A cysteine, the only one in the target, sits next to a proline in a loop flanked by helices. The target is an oxidoreductase sequence, possibly a single domain, from unclassified Candidatus Bathyarchaeota, and the binder is an antibody Fv. All structures and binding outcomes here are computed, and none is measured experimentally.

Target sequence: MAMTLDLSGLVCPVPLVRSRKAMENMEPGDVLEIIVDSEDSRVNILMAAKELSLEIKRATRDAEGRWHIIVRKG

Starting design: VH: EVQLLESGGGLVQPGGSLRLSCAASGFSLSNFQINWVRQAPGKGLEWVSSIQGLGGKTYYADSVKGRFTISRDNSKNTLYLQMNSLRAEDTAVYYCAGFSVSLFKYVWGQGTTVTVSS VL: DIQMTQSPSSLSASVGDRVTITCRSSQRVNEGLNWYQQKPGKAPKLLIFVADTLNSGVPSRFRGSGSETDFTLTISGLQPEDSATYYCQQTRRFRRTFGGGTKVEIK

Structure prediction before any mutation:
């Protein structure tokens, strides 16, 4: 279903390792929101989502400079 | 095989300079989040410096800030540590290590020895 | 910087024992913690990263647990080759500080 994984304040490789575990465990129809605050984490997580064939629904920055990455498993 | 290999260690007098190299083979350094870690004789592990995999921001332990400079040359697939104003307490084995995003794995070098002595 | 406190500083145990090493951080590191094994004269070897993820090729008798500030490395069924010094390292920040080490000796 829909879940949020807030990884702000963490640096590589922690956001990637944790988000990859969460993405690998998604079931068809699930939506996952991942929150990070570094460009390295954003780029790495988007690459992992593509590698796992997930749909990237949104990758936007909030007013505090944090990235909100929303992925869905089809 | 995936490998990191440090070189450039040696004996140097206090106040001197050395440049350490860490050559990567079997993977690209461009996505490698990299650290220098040192270990003085008979002592524990001490983090020295980090450089981001992307963006290139650098970080230094207070004990080396202003004296050491970490850098990366992606065309040579090599990480560097320029060490200036060396002190006796900088005597250690220096390791390069980090996480490769593209390999999804940690890689460690074998170390290179720096001795700062009169 | 985030200080990492390991305990005990040393221990002695028999083959087959369960050994527990703790690591406490001065600030929350969430799951940003690695464990290393180092034998004399050798480079450190990564055992566990991100608190509980076993590195490839590491025997399953090694287990990491904990989150936030309190972390544990457990060796179930201690073997002679596990005689080494063990270090924790926080990876929450790029300033990746280490604990002071725990020396494990076989009795």
């Amino acid at each position: 279903m829909a879940m949020t994984l807030d990884l702000s304040g963490l640096v590589c490789p922690v956001p990637l390792v944790r988000s990859r575990k969460a993405m690998e465990n998604m079931e068809p129809g699930d939506v996952l929101e991942i929150i990070v605050d570094s460009e390295d984490s954003r780029v790495n997580i988007l690459m992992a989502a593509k590698e796992l064939s997930l749909e990237i629904k949104r990758a936007t920055r909030d007013a505090e400079g944090r990235w909100h990455i929303i992925v869905r498993k089809g | 095989e995936v490998q990191l290999l440090e070189s450039g260690g040696g004996l140097v007098q206090p106040g001197g300079s050395l440049r350490l190299s860490c050559a990567a083979s079997g993977f690209s350094l461009s996505n490698f989040q990299i650290n220098w870690v040192r270990q003085a004789p008979g002592k524990g592990l001490e983090w020295v410096s980090s450089i981001q995999g992307l963006g290139g921001k650098t970080y230094y332990a207070d004990s080396v800030k202003g004296r050491f400079t970490i850098s990366r040359d992606n065309s040579k697939n090599t990480l560097y540590l320029q060490m200036n104003s060396l002190r006796a307490e900088d005597t250690a084995v220096y390791y390069c290590a980090g996480f490769s995003v593209s390999l999804f794995k940690y890689v460690w070098g074998q170390g290179t020895t720096v001795t700062v002595s009169s | 910087d985030i200080q990492m406190t390991q305990s005990p500083s040393s221990l002695s145990a028999s083959v087959g024992d369960r050994v527990t090493i703790t690591c406490r951080s001065s600030q929350r590191v969430n799951e940003g913690l690695n464990w290393y094994q180092q034998k004399p004269g050798k480079a450190p070897k990564l055992l566990i990263f991100v608190a509980d993820t076993l590195n490839s090729g590491v025997p399953s008798r090694f287990r990491g647990s904990g989150s936030e500030t309190d972390f544990t490395l457990t060796i179930s069924g201690l073997q002679p080759e596990d005689s080494a010094t063990y270090y924790c390292q926080q990876t929450r920040r790029f300033r990746r500080t280490f604990g002071g080490g725990t020396k494990v000796e076989i009795k």

The prefixes H: and L: mark the binder's heavy and light chains, each numbered sequentially, and unprefixed residues belong to the target. The site comprises the loop from Gly9 to Pro13, a helical face bearing Val14, Leu16, Val17, Arg18, Arg20 and Lys21, and a helical patch of Glu39, Asp40, Val43 and Asn44. Each trial is built on and compared with the baseline, the best design up to that point.

## Trial 1

With H:p.Phe99Trp and L:p.Arg96Gln, the design is predicted to bind far worse. In the baseline, H:Phe99 of CDR-H3 rests on Pro13, and L:Arg96 of CDR-L3 hydrogen-bonds to the Cys12 backbone. The variant has no reliable pose. The larger indole may crowd the proline, or the shorter glutamine may miss the backbone, but the two effects cannot be separated.

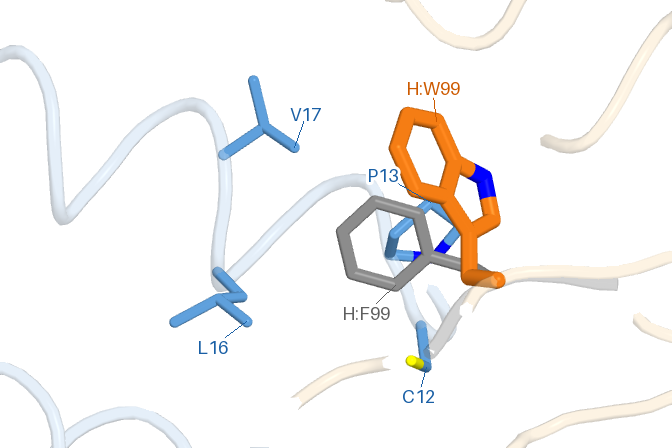
H:p.Phe99Trp, overlaid on the baseline pose near Cys12, Pro13, Leu16 and Val17, with the old side chain gray, the new one orange and target residues blue. Throughout, dashed lines are the polar contacts of just the one model drawn; some don't hold up in repeat predictions, and the text doesn't count them.

## Trial 2

H:p.Phe104Leu, in CDR-H3, leaves predicted binding about the same. Phenylalanine covers Leu16, Val17 and Arg20, whereas leucine reaches only Leu16 and Arg20. A smaller hydrophobic side chain appears sufficient here, although it is not adopted.

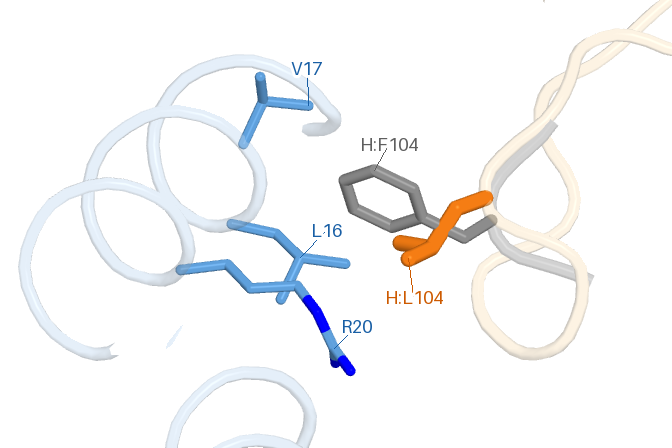
H:p.Phe104Leu beside Leu16, Val17 and Arg20.

## Trial 3

H:p.Gln33Asn in CDR-H1, with H:p.Gly53Tyr and H:p.Leu54Tyr in CDR-H2, is predicted to bind about as well as the baseline. H:Asn33 keeps the contact with Cys12. Where glycine only grazes Asp40, H:Tyr53 lies against it and hydrogen-bonds to Asn44. H:Tyr54 retains leucine's packing on Asp40 and Val43 and its backbone hydrogen bond to Asp40, while adding packing and a hydrogen bond with Glu39. These additions bring no net gain, perhaps because exposed polar groups already bond well to water.

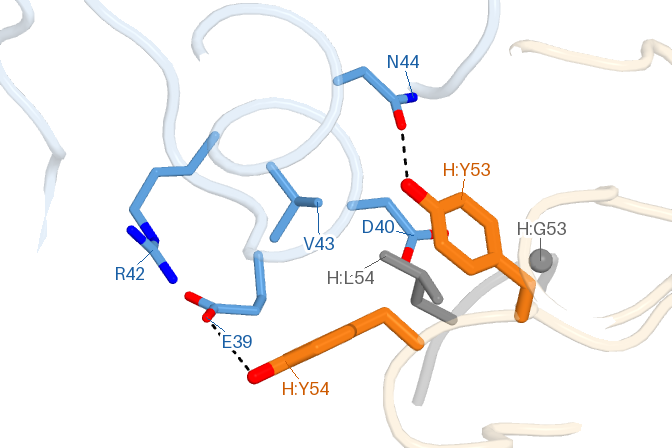
H:p.Leu54Tyr and H:p.Gly53Tyr with Glu39, Asp40, Arg42, Val43 and Asn44.

## Trial 4

The framework mutation L:p.Phe49Lys makes little difference to predicted binding. Lysine lies against Val17 as phenylalanine does, presumably through its aliphatic stem. Elsewhere, H:Phe99 gains contact with Val17 and L:Arg93 hydrogen-bonds to the Gly9 backbone, while L:Thr53 loses its hydrogen bond to Lys21. The baseline stands.

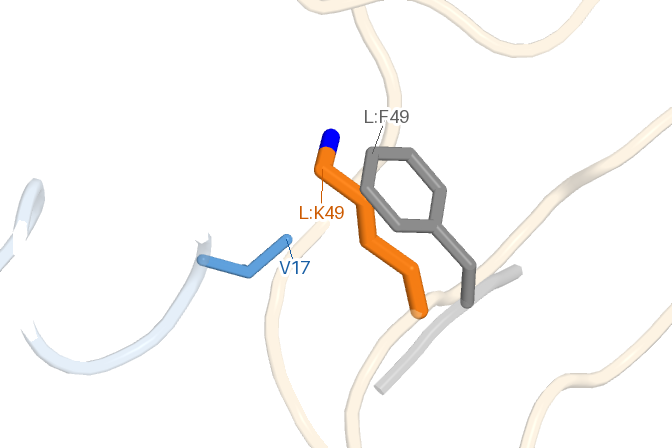
L:p.Phe49Lys next to Val17.

## Trial 5

H:p.Phe99Leu, made alone in CDR-H3, is predicted to bind worse. The baseline ring sits on Pro13, and with leucine the complex cannot be placed with confidence. Aromatic faces stack well against proline rings, which suggests that hydrophobicity alone is not enough at this position.

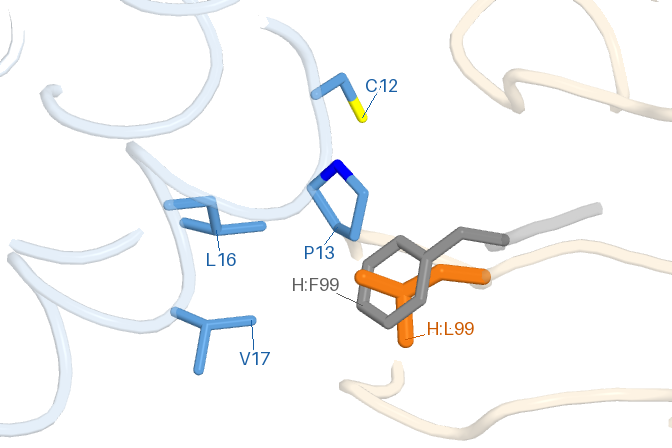
H:p.Phe99Leu near Cys12, Pro13, Leu16 and Val17.

## Trial 6

The design carrying L:p.Val50Leu in CDR-L2 is predicted to bind far worse. L:Val50 nestles against Val14 and Val17, and the leucine variant yields no dependable pose. Since both residues are nonpolar, the likely cause is shape: the longer side chain may not fit against the helix.

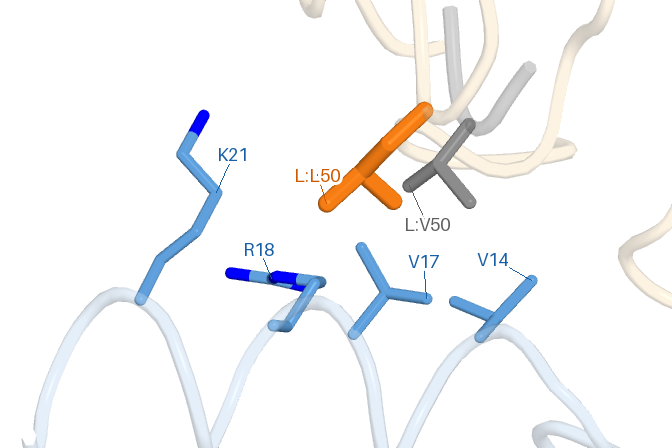
L:p.Val50Leu facing Val14, Val17, Arg18 and Lys21.

## Trial 7

After L:p.Phe94Leu in CDR-L3, predicted binding is essentially unchanged. Either side chain contacts Val11, so an aromatic ring seems unnecessary there. The hydrogen bond from H:Gln52 to Asp40 also disappears, with no evident net cost. The mutation is not retained.

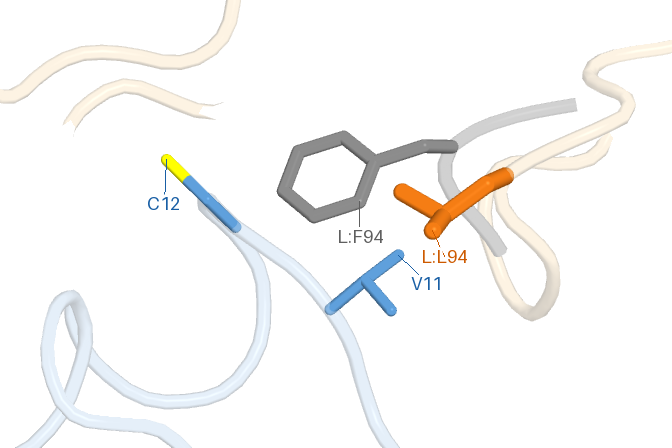
L:p.Phe94Leu beside Val11 and Cys12.

## Trial 8

H:p.Gly53Met, in CDR-H2, is predicted to bind better and becomes the baseline. Glycine scarcely reaches Asp40, whereas methionine packs against it and forms a backbone hydrogen bond with it. H:Gln52 gives up its own hydrogen bond to Asp40. A flexible side chain may help seat the loop, although added bulk is no guarantee, since the tyrosine-containing combination of trial 3 is neutral.

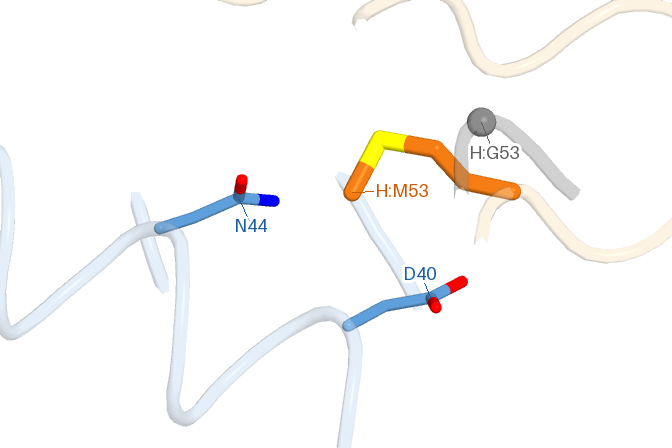
H:p.Gly53Met near Asp40 and Asn44.

## Trial 9

Combining H:p.Met53Arg in CDR-H2, L:p.Thr53Leu in CDR-L2 and L:p.Arg92His in CDR-L3 gives a design predicted to bind far worse. In the baseline, H:Met53 engages Asp40 and L:Thr53 hydrogen-bonds to Lys21. L:Arg92 lies on Leu10, hydrogen-bonds to the Gly9 backbone and pairs its main chain with that of Val11. No trustworthy pose emerges. Leucine lacks threonine's hydroxyl and histidine lacks arginine's reach, but no single mutation can be blamed.

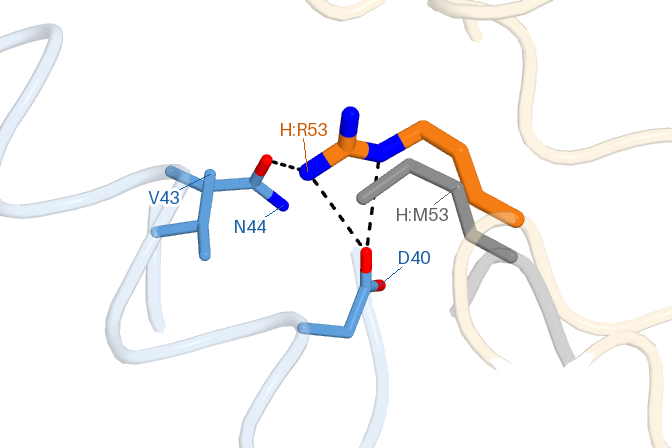
H:p.Met53Arg near Asp40, Val43 and Asn44.

## Trial 10

H:p.Ser28Ala in CDR-H1, H:p.Met53Pro in CDR-H2 and L:p.Asn30Gly in CDR-L1 are together predicted to bind worse. H:Ser28 has no stable target contact, while H:Met53 meets Asp40 and L:Asn30 leans on Leu10. The variant's pose is uncertain. Proline removes a backbone NH and restricts the loop, and glycine leaves no side chain for Leu10, so either could contribute.

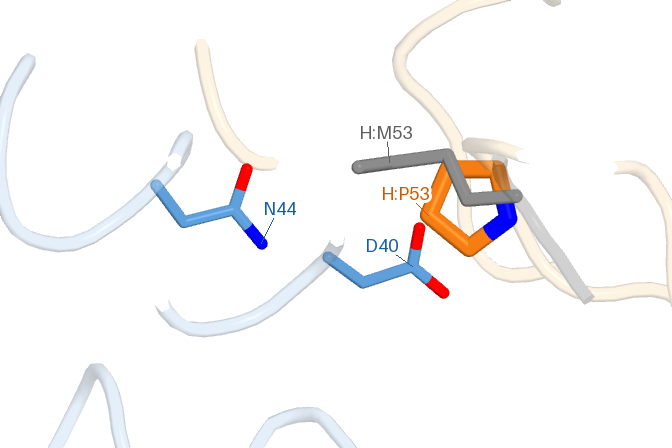
H:p.Met53Pro near Asp40 and Asn44.

## Trial 11

With L:p.Thr91Ile in CDR-L3, the design is predicted to bind better, and the mutation is carried forward. Threonine only brushes Val11 and Val14, whereas isoleucine packs against Pro13 and Val14. It keeps the β-branch but replaces the hydroxyl with an ethyl group, which plausibly fills a nonpolar gap where the target loop enters the helix.

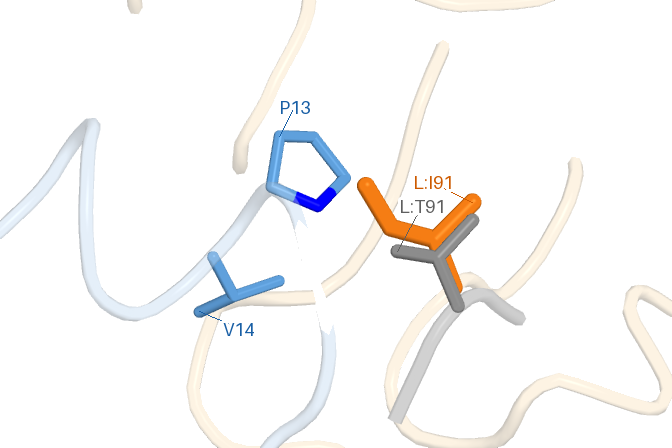
L:p.Thr91Ile beside Pro13 and Val14.

## Trial 12

H:p.Phe99Asn and H:p.Phe104Leu in CDR-H3, joined by L:p.Ile91Leu in CDR-L3, are predicted to bind far worse. The original residues cover Pro13, Val14, Leu16, Val17 and Arg20 between them, and the variant settles into no clear pose. H:Leu104 is tolerated alone in trial 2, so suspicion falls on the small, polar H:Asn99 and the altered branching of L:Leu91, both positions that face Pro13.

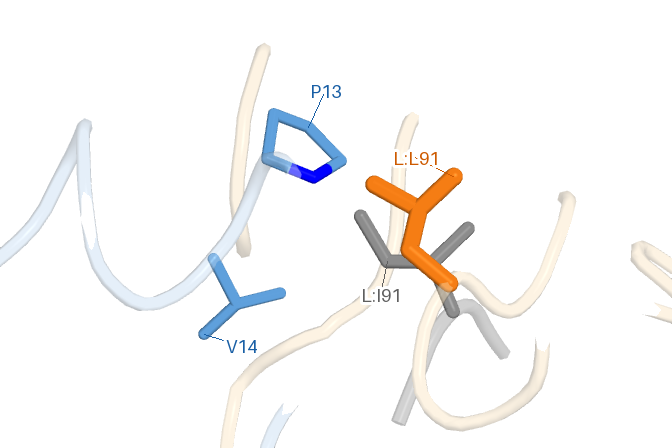
L:p.Ile91Leu beside Pro13 and Val14.

## Trial 13

L:p.Arg93Pro, in CDR-L3, is predicted to bind worse. Arginine makes only glancing contact with Gly9 and Val11, and proline only with Val11. The neighboring L:Phe94, however, loses its packing on Val11. This suggests that proline reshapes the loop, so even a residue with little direct contact can matter.

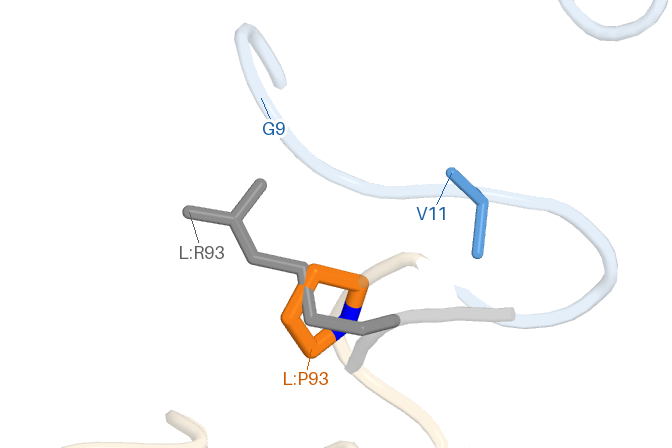
L:p.Arg93Pro near Gly9 and Val11.

## Trial 14

The pair H:p.Phe99Leu in CDR-H3 and L:p.Phe94Tyr in CDR-L3 is predicted to bind worse. H:Leu99 still touches Pro13, L:Tyr94 keeps the Val11 contact and adds a hydrogen bond to Asp40, and H:Met53 gains packing on Asn44. These contacts do not explain the decline. Trial 5 points to the loss of the H:Phe99 ring as the likely cause.

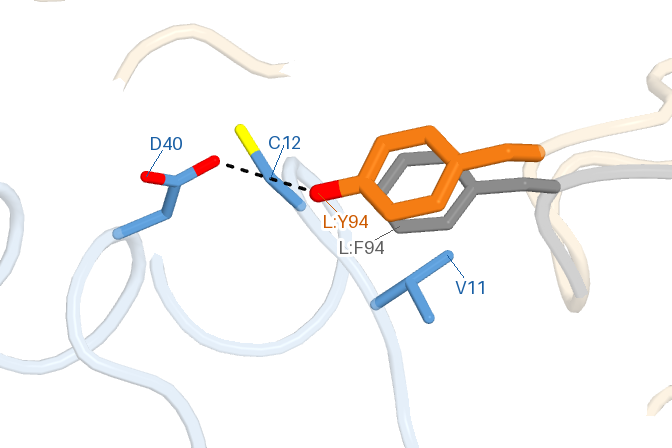
L:p.Phe94Tyr with Val11, Cys12 and Asp40.

## Trial 15

When H:p.Phe104Tyr in CDR-H3 accompanies L:p.Asn55Gln in CDR-L2, the design is predicted to bind better, and both enter the baseline. Tyrosine covers Leu16, Val17 and Arg20 just as phenylalanine does, and neither residue at L:55 has a lasting target contact. A hydroxyl may suit the polar surroundings of Arg20, but the contacts offer no explanation and neither mutation is tested alone.

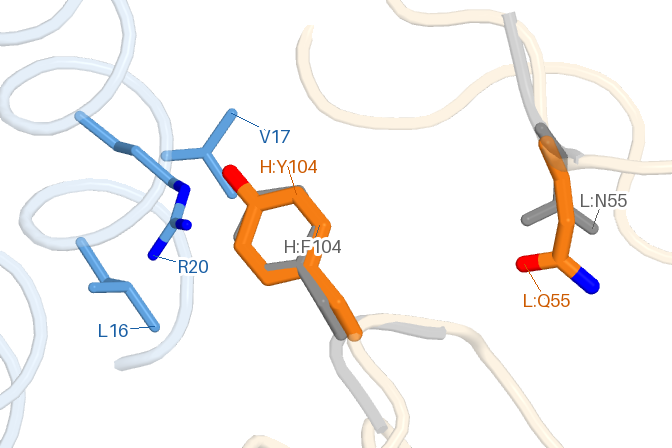
H:p.Phe104Tyr and L:p.Asn55Gln, shown with Leu16, Val17 and Arg20.

## Trial 16

L:p.Val29Ile, in CDR-L1, has no appreciable effect on predicted binding. Neither side chain makes steady contact with the target, and the extra carbon appears to be accommodated within the antibody. Valine stays in the baseline.

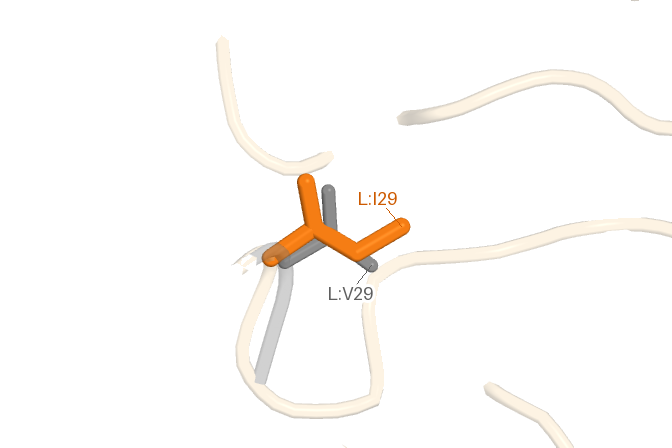
L:p.Val29Ile, with no target residue close enough to be drawn.

## Trial 17

H:p.Gln33Leu in CDR-H1, with L:p.Asp52Trp and L:p.Thr53Gln in CDR-L2, is predicted to bind worse. H:Leu33 maintains the contact with Cys12. L:Trp52 replaces a salt bridge to Lys21 with packing, and L:Gln53 loses threonine's hydrogen bond to that lysine and makes no stable contact. The loss of these polar partners is a possible cause, but the effect of H:Leu33 is not isolated.

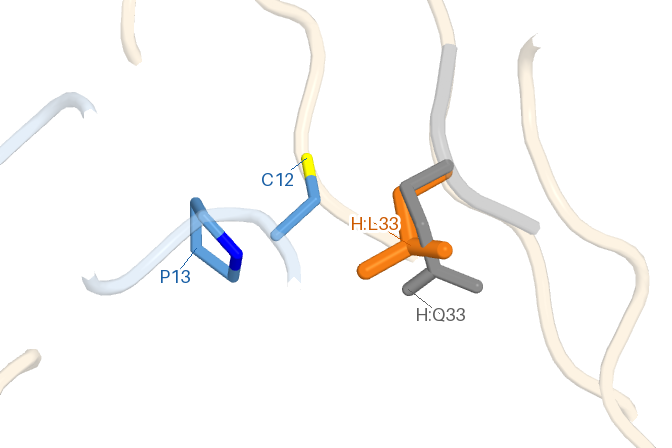
H:p.Gln33Leu beside Cys12 and Pro13.

## Trial 18

H:p.Gln52Glu in CDR-H2, L:p.Asp52Tyr in CDR-L2 and L:p.Phe94His in CDR-L3 give a design that is predicted to bind better and becomes the baseline. L:His94 preserves the packing on Val11. H:Glu52 puts a negative charge near Asp40, which glutamine only skims, and L:Tyr52 trades the Lys21 salt bridge for a marginal contact. H:Met53 also loses its packing on Asp40, and L:Thr53 its hydrogen bond to Lys21.

These mostly unfavorable-looking changes do not account for the gain, and no mutation can be credited individually. The polar contacts with Lys21 appear dispensable here, which weakens them as an explanation for trial 17.

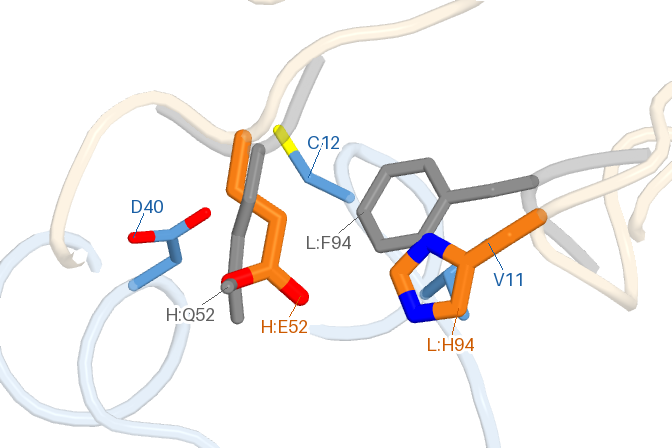
L:p.Phe94His and H:p.Gln52Glu, shown with Val11, Cys12 and Asp40.

## Final design

The best design is that of trial 18, which has a confidently modelled interface and is predicted to bind far better than the start. It carries H:p.Gln52Glu, H:p.Gly53Met, H:p.Phe104Tyr, L:p.Asp52Tyr, L:p.Asn55Gln, L:p.Thr91Ile and L:p.Phe94His.

Final sequence: VH: EVQLLESGGGLVQPGGSLRLSCAASGFSLSNFQINWVRQAPGKGLEWVSSIEMLGGKTYYADSVKGRFTISRDNSKNTLYLQMNSLRAEDTAVYYCAGFSVSLYKYVWGQGTTVTVSS VL: DIQMTQSPSSLSASVGDRVTITCRSSQRVNEGLNWYQQKPGKAPKLLIFVAYTLQSGVPSRFRGSGSETDFTLTISGLQPEDSATYYCQQIRRHRRTFGGGTKVEIK

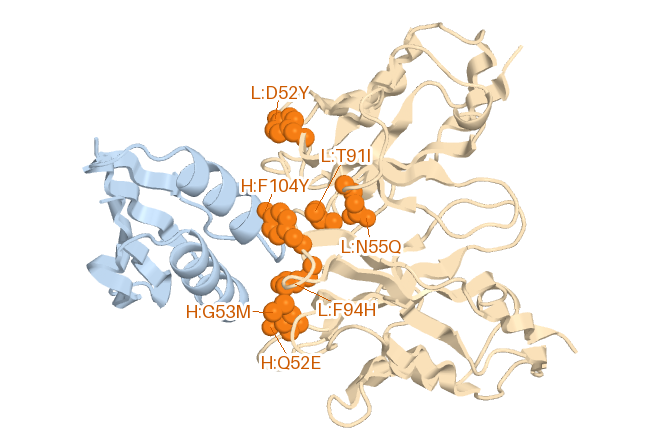
The whole final complex, with the target pale blue, the binder pale orange and side chains that differ from the start as orange spheres.

## What the target wants from a binder

The predictions favor closely fitted nonpolar packing around Pro13, Val14 and Val17. This means phenylalanine at H:99, alongside H:Tyr106, on Pro13; isoleucine at L:91 on Pro13 and Val14; and a compact valine at L:50 on Val14 and Val17. H:Val101 and a hydrophobic or aromatic residue at H:104, tyrosine in the best design, extend the cover to Leu16. At Asp40, methionine is favored over glycine at H:53, and both H:53 and H:54 make backbone hydrogen bonds.

The best design also keeps L:Arg92 and L:Arg96 bonded to the backbone of Gly9 and Cys12, and L:Glu31 paired with Arg18, although none is tested alone. L:49 and L:94 accept more varied side chains, provided, it seems, that they still reach Val17 and Val11, respectively.

The predictions argue against replacing the H:99 phenylalanine, lengthening L:50 to leucine or putting proline at L:93. Extra side-chain hydrogen bonds to Glu39, Asp40 or Asn44 bring no net predicted gain in the combinations tried, so the fit around Pro13 and the adjoining helix takes priority.